# Side-chain swaps in a minibinder against NapD

The target was the chaperone NapD from Betaproteobacteria.

Target sequence: MNIFSMVIRAVPDHMEDVKAAVLAVPGVELHLEHEGRLIITIEDVPGVRSSDLLKQIQDIPHIASATLAYEYCDEEMPPPPSVKSKKSEERLS

Starting binder sequence: SIENYEVLRRAGKYTVVLVRRLPLSDGGEMIIIGAFDENDNPVVMMPMPAERLERMSDEELERFADLNEEDMKRHHEHRPGPPGPENLRRLLN

The two are predicted to dock like this:
Amino acid sequence: MNIFSMVIRAVPDHMEDVKAAVLAVPGVELHLEHEGRLIITIEDVPGVRSSDLLKQIQDIPHIASATLAYEYCDEEMPPPPSVKSKKSEERLS
Amino acid sequence: SIENYEVLRRAGKYTVVLVRRLPLSDGGEMIIIGAFDENDNPVVMMPMPAERLERMSDEELERFADLNEEDMKRHHEHRPGPPGPENLRRLLN
Repeated sequence: MNIFSMVIRAVPDHMEDVKAAVLAVPGVELHLEHEGRLIITIEDVPGVRSSDLLKQIQDIPHIASATLAYEYCDEEMPPPPSVKSKKSEERLS
Repeated sequence: SIENYEVLRRAGKYTVVLVRRLPLSDGGEMIIIGAFDENDNPVVMMPMPAERLERMSDEELERFADLNEEDMKRHHEHRPGPPGPENLRRLLN
């Protein structure tokens, strides 16, 4: 299971619109709202690709920026007997 | 390290690389791009639709990367309280 952490910055004066739209995306959880920024996580949703969730966020009007901060993967959590989604284990260096 | 990635373009001080291609359900493509500074340090990861990157000028991409780098610093200062593994930049490393 993959969890993305992101920082979303809203265009000024559109924070409430952006927040409402972001929270409507499946798998999103708000962790902090500070100075025009939303710190969120996005979990895998059964039957929905993570890429489609990222696109839904990118398509929200009035987002000034969206930064992918990090990704949690199953290998970093107490595992169930079957561990599947570990795309983020790949070393990029 | 930057050698492990395909360089897509340069945008001011940043060398912009391809980290991953993610297919979308509608047939399009989301990409995750990374930016390295002039010292080959990874500074930010940014998801976006592939065609969006093609439409951005180098100046727009540089400004976008600057904003996202700033937001990453704020994320570090206000990190959400979930159990977070310390090695979370797997997409770049």

All complexes here were computed, so the contacts and outcomes are predictions rather than measurements.

## 1. D71E

D71E left the modelled interaction about as strong as before, so the starting design remained the parent, the best design so far. In the binder's second helix, D71 had formed salt bridges with target R9 and R37 and a hydrogen bond to target S65. The longer glutamate kept only R9 as the pose shifted, suggesting that the full polar network was not essential.

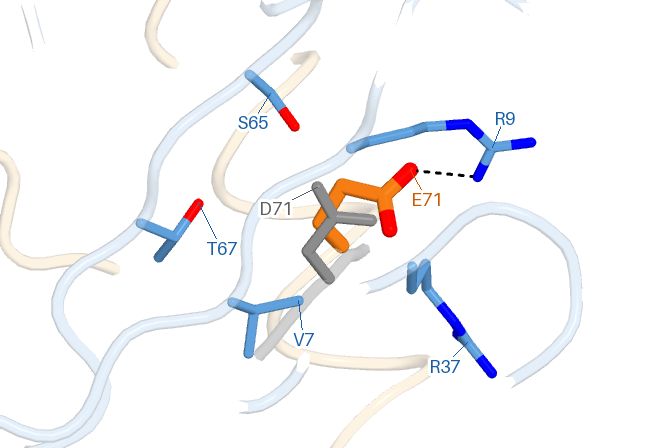
D71E beside target V7, R9, R37, S65 and T67, with the old side chain gray, the new one orange and target residues blue. In every panel, a dashed line is a polar contact in that particular model; only those that persist from model to model count as bonds in the text.

## 2. N4Y

N4Y was expected neither to help nor to hurt, and was set aside. The loop asparagine had hydrogen-bonded to the backbone of target S93, whereas tyrosine found no lasting partner in the shifted pose. That bond, at the very end of the target chain, probably contributed little.

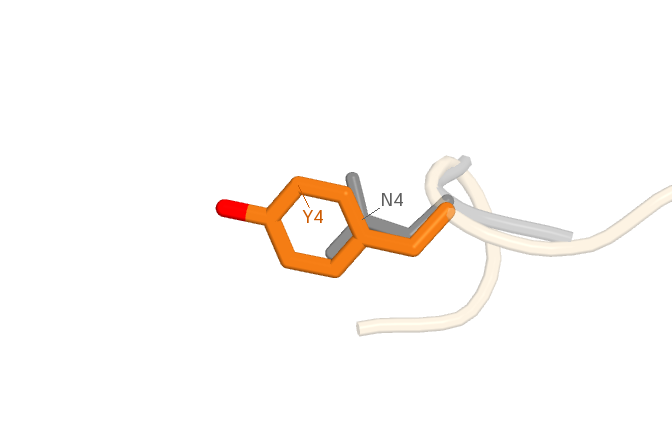
N4Y, with the old binder laid onto the new pose and no target residue close enough to draw.

## 3. I32V

With I32V, the modelled interaction hardly changed, and the parent stayed. Both side chains rested against target L68 from the binder's third strand, although the pose moved and binder M72 lost target T67. A smaller branched hydrophobic residue apparently covered L68 well enough.

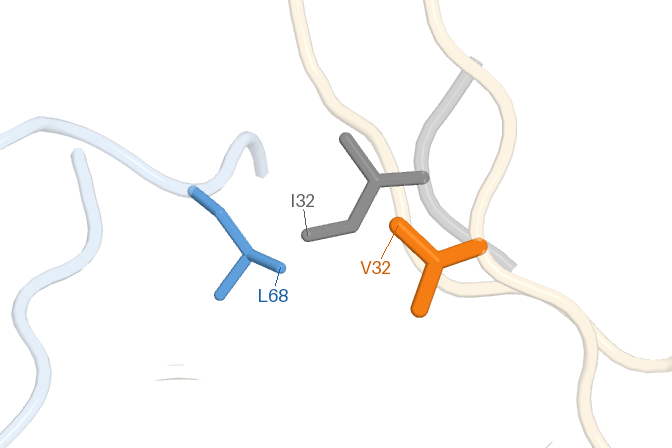
I32V next to target L68.

## 4. S25R and L88M

Together, S25R and L88M were expected to hurt badly, and both were dropped. Binder S25, in a loop, had hydrogen-bonded to target D52 through its backbone and side chain, while binder L88, in the third helix, had no stable contact. The new design could not be placed reliably on the target. A bulky arginine may have disrupted the close fit to D52 despite its complementary charge, but neither swap was tested alone.

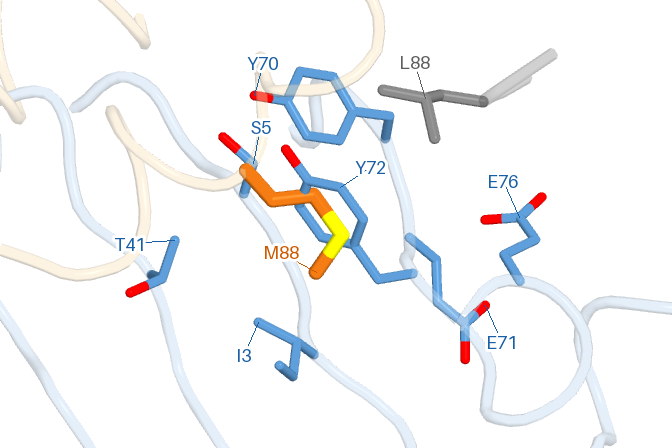
L88M laid onto the parent's pose, with target residues including Y70, E71 and Y72.

## 5. M72V and L92I

The design carrying M72V and L92I came out level with the parent in predicted binding and was not kept. In the binder's second helix, M72 had lain against target T67 and A69; valine kept T67 and traded A69 for target V83 as the pose moved. In the third helix, binder I92 reached target Y72, where leucine had made no regular contact. The swaps may have offset each other, or each mattered little.

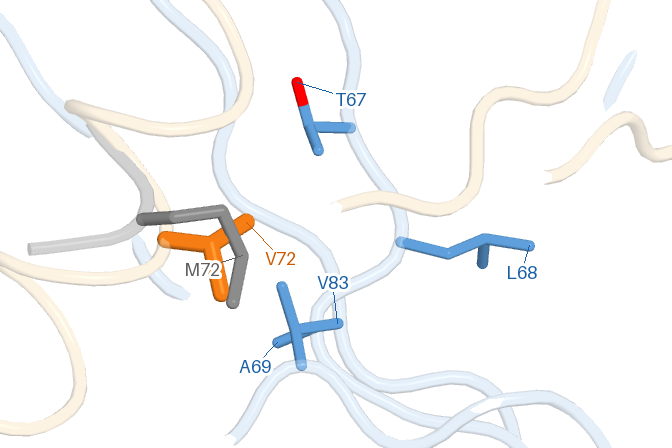
M72V among target T67, L68, A69 and V83.

## 6. L67K

L67K made the modelled interaction far weaker and was discarded. From the binder's second helix, leucine had only grazed target R9 and S65, yet with lysine no dependable pose emerged. A positive charge near target R9 and R37 plausibly caused repulsion, so even a lightly contacting position may restrict which charge fits.

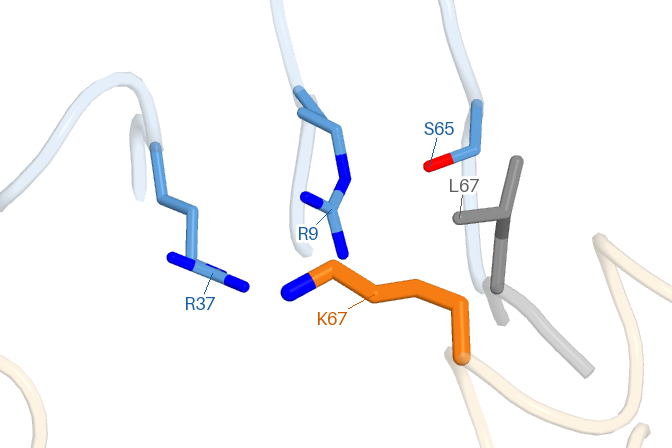
L67K laid onto the parent's pose, near target R9, R37 and S65.

## 7. R79F

R79F was expected to help, and this design became the parent. The loop arginine had merely brushed target Y70, whereas phenylalanine settled against target I39 in a shifted pose. An aromatic ring probably suited that nonpolar surface better than a flexible, charged side chain could.

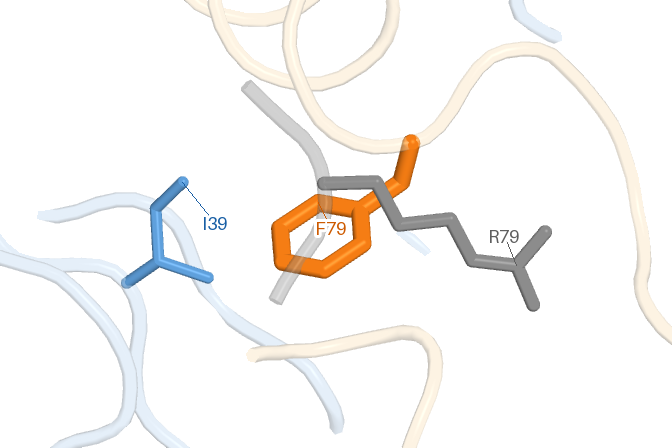
R79F beside target I39, with the old binder laid onto the new pose.

## 8. F64Q

With F64Q, the modelled interaction got stronger, and the swap joined R79F in the parent. In the binder's second helix, phenylalanine had made only glancing contact with target A64. Glutamine hydrogen-bonded to that residue's backbone, which likely favored an amide over a nonpolar ring. The pose also shifted, bringing binder D71 against target R37 and binder L91 against target Y70, so the benefit may not have been purely local.

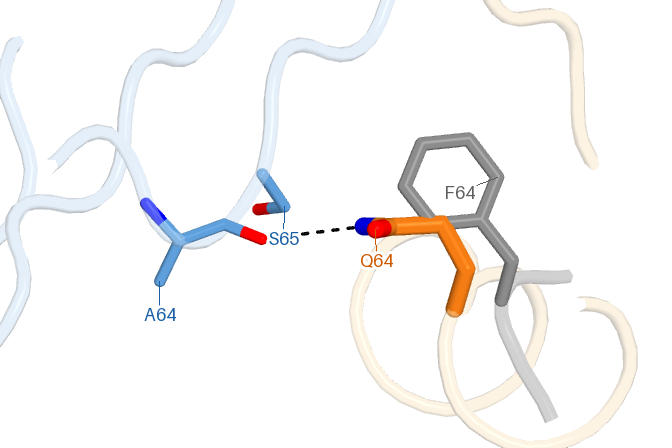
F64Q next to target A64 and S65.

## 9. P47A

P47A weakened the modelled interaction, so proline stayed. Both residues made a backbone hydrogen bond to target Q58 from the binder's fourth strand, but only proline nestled against target M6. Losing that nonpolar contact, and perhaps the ring's rigidity, seemed to outweigh a new contact between binder M30 and target S51.

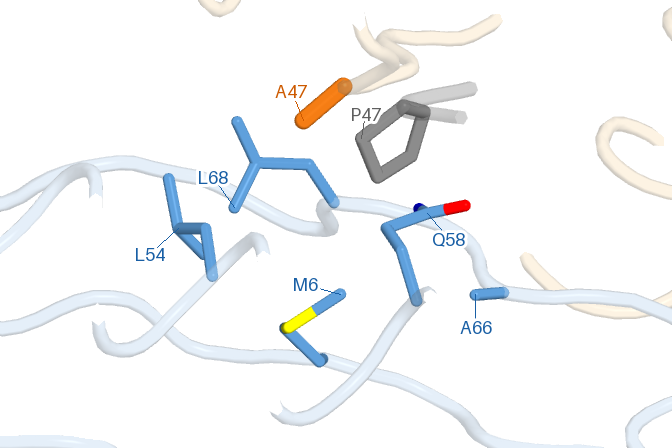
P47A among target M6, L54, Q58, A66 and L68.

## 10. P49S

P49S made little difference to predicted binding and was not carried forward. This fourth-strand proline had only skimmed target K55 and Q58, and serine held no consistent contact. There was probably little to lose, and a new hydrogen bond from binder N68 to target S65 may have covered it.

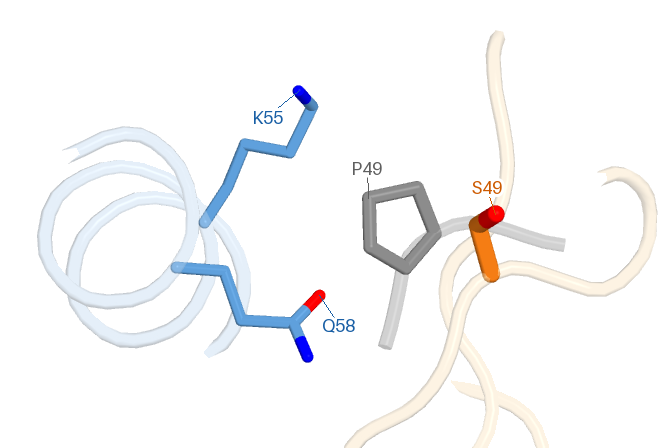
P49S near target K55 and Q58.

## 11. E86V

After E86V, the modelled interaction was much the same, and the parent stood. In the binder's third helix, glutamate had lacked a regular partner, while valine leaned on target Y70. Binder L91 lost its own contact with that tyrosine, so the design apparently just exchanged one hydrophobic contact for another.

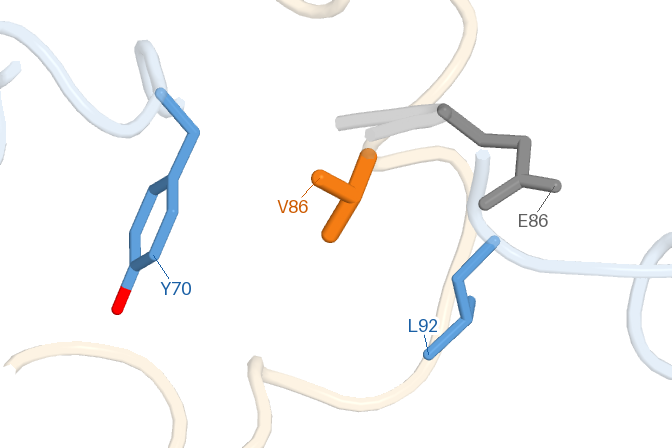
E86V with target Y70 and L92, the old binder laid onto the new pose.

## 12. R89Q

R89Q was expected to have no real effect and was left out. Neither residue engaged the target steadily from this position in the binder's third helix. Binder P83 gained a contact with target Y70, without evident benefit.

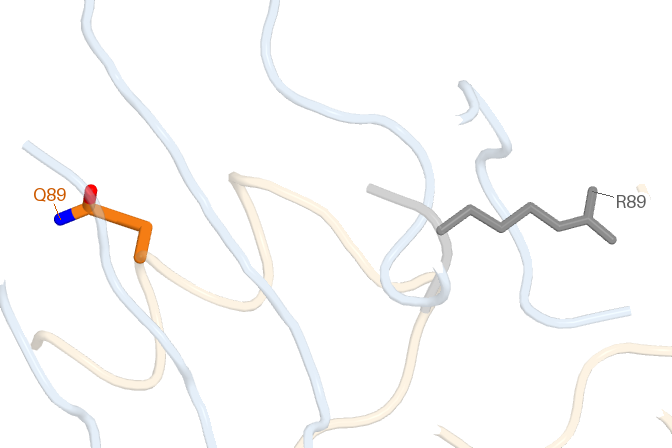
R89Q, with the old binder laid onto the new pose and no target residue near enough to show.

## 13. R89H

R89H neither strengthened nor weakened the modelled interaction appreciably, so arginine remained. The pose moved, but histidine also found no lasting partner. Arginine, glutamine and histidine fared alike, as would suit a position outside the interface.

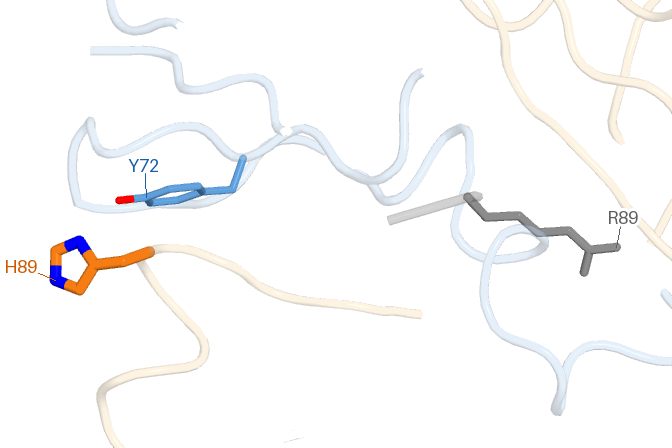
R89H and target Y72, with the old binder laid onto the new pose.

## 14. L91F

Predicted binding held about level with L91F, which was not adopted. In the binder's third helix, leucine had touched target Y70 and E71, and phenylalanine kept neither in the shifted pose. Those contacts may have been minor, or a new backbone hydrogen bond from binder L24 to target R49 compensated.

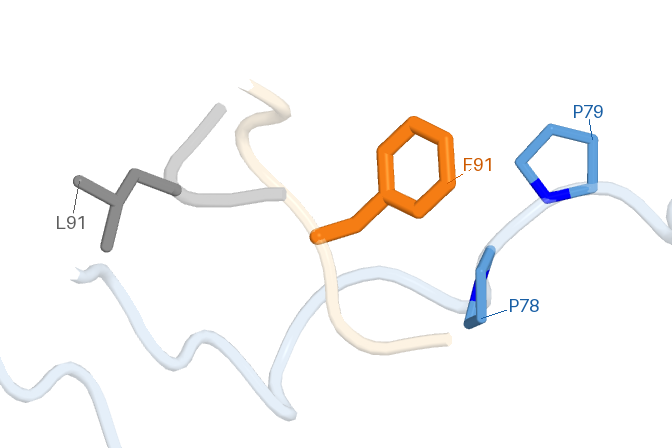
L91F with target P78 and P79, the old binder laid onto the new pose.

## 15. M30N and H75F

Combining M30N with H75F left the modelled interaction roughly unchanged, and the parent was retained. In the binder's third strand, M30 had lain against target L54 and K55; asparagine instead hydrogen-bonded to target Q58. In the second helix, binder F75 kept histidine's contacts with target V7, I39 and A69, but lost target Y70 and the hydrogen bond to target S5. Ring packing may have mattered more than that bond, though the pairing could have hidden opposing effects.

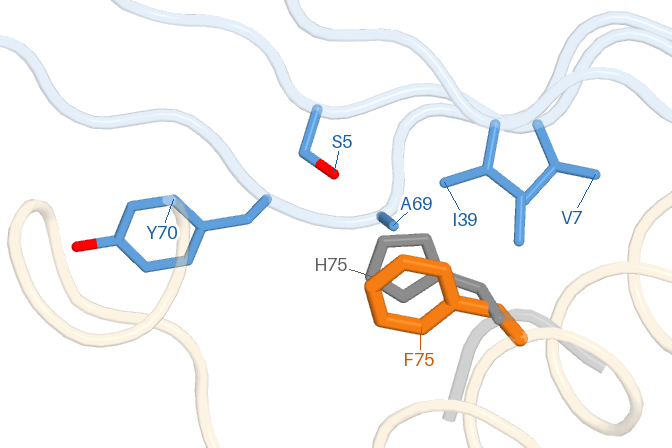
H75F among target S5, V7, I39, A69 and Y70.

## 16. V44A and R74V

V44A and R74V together were expected to help, and both entered the parent. In the binder's fourth strand, V44 had scarcely reached target T67, and alanine made no stable contact. In the second helix, binder R74 had formed a salt bridge with target E35 but sat close to the like-charged target R37. Valine still rested against R37, without the charge. Relief of that repulsion was a plausible cause, but the pose shifted and neither swap was tested separately.

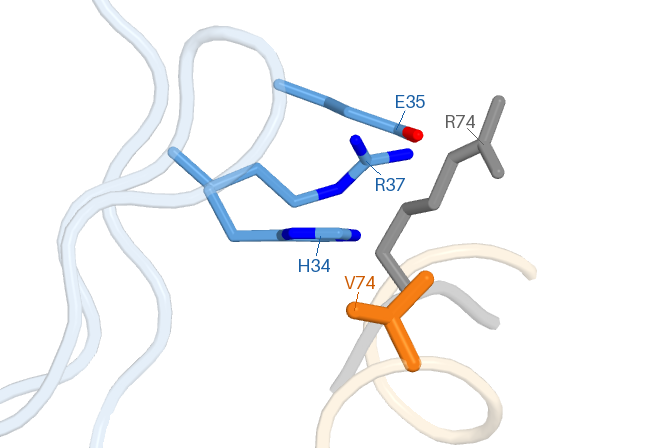
R74V beside target H34, E35 and R37.

## The best design and what NapD wants from a binder

The best design carried V44A, F64Q, R74V and R79F, and its modelled interaction was far stronger than that of the start.

Final binder sequence: SIENYEVLRRAGKYTVVLVRRLPLSDGGEMIIIGAFDENDNPVAMMPMPAERLERMSDEELERQADLNEEDMKVHHEHFPGPPGPENLRRLLN

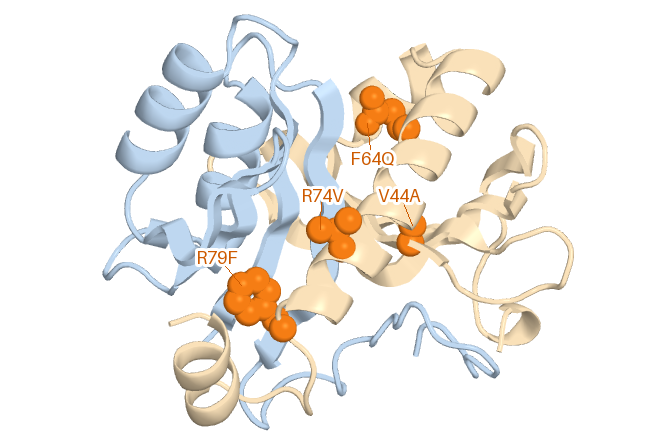
The whole final complex, with the target pale blue, the binder pale orange and side chains that differ from the start as orange spheres.

The predictions favored a binder whose fourth strand paired with the target backbone, through binder M45 and target L68. Nonpolar side chains surrounded this pairing: isoleucine or valine at binder position 32 against target L68, and proline rather than alanine at position 47 against target M6 and L54. Binder residues 22 to 25 held the target helix around S51 and D52, with the small, polar S25 supplying hydrogen bonds.

Along the binder's second helix, the predictions favored glutamine at 64 for the backbone of target A64 and a ring at 75 over target V7 and A69. Just beyond it, they preferred phenylalanine at 79 against target L32 and I39. Target R9 and R37 were met by the acidic binder residues E70 and D71, with uncharged L67 and V74 nearby.

The main thing to avoid appeared to be positive charge near those target arginines, along with alanine at binder position 47 and the S25R and L88M combination. The swaps tried at binder positions 4, 49, 86, 89 and 91 made little predicted difference.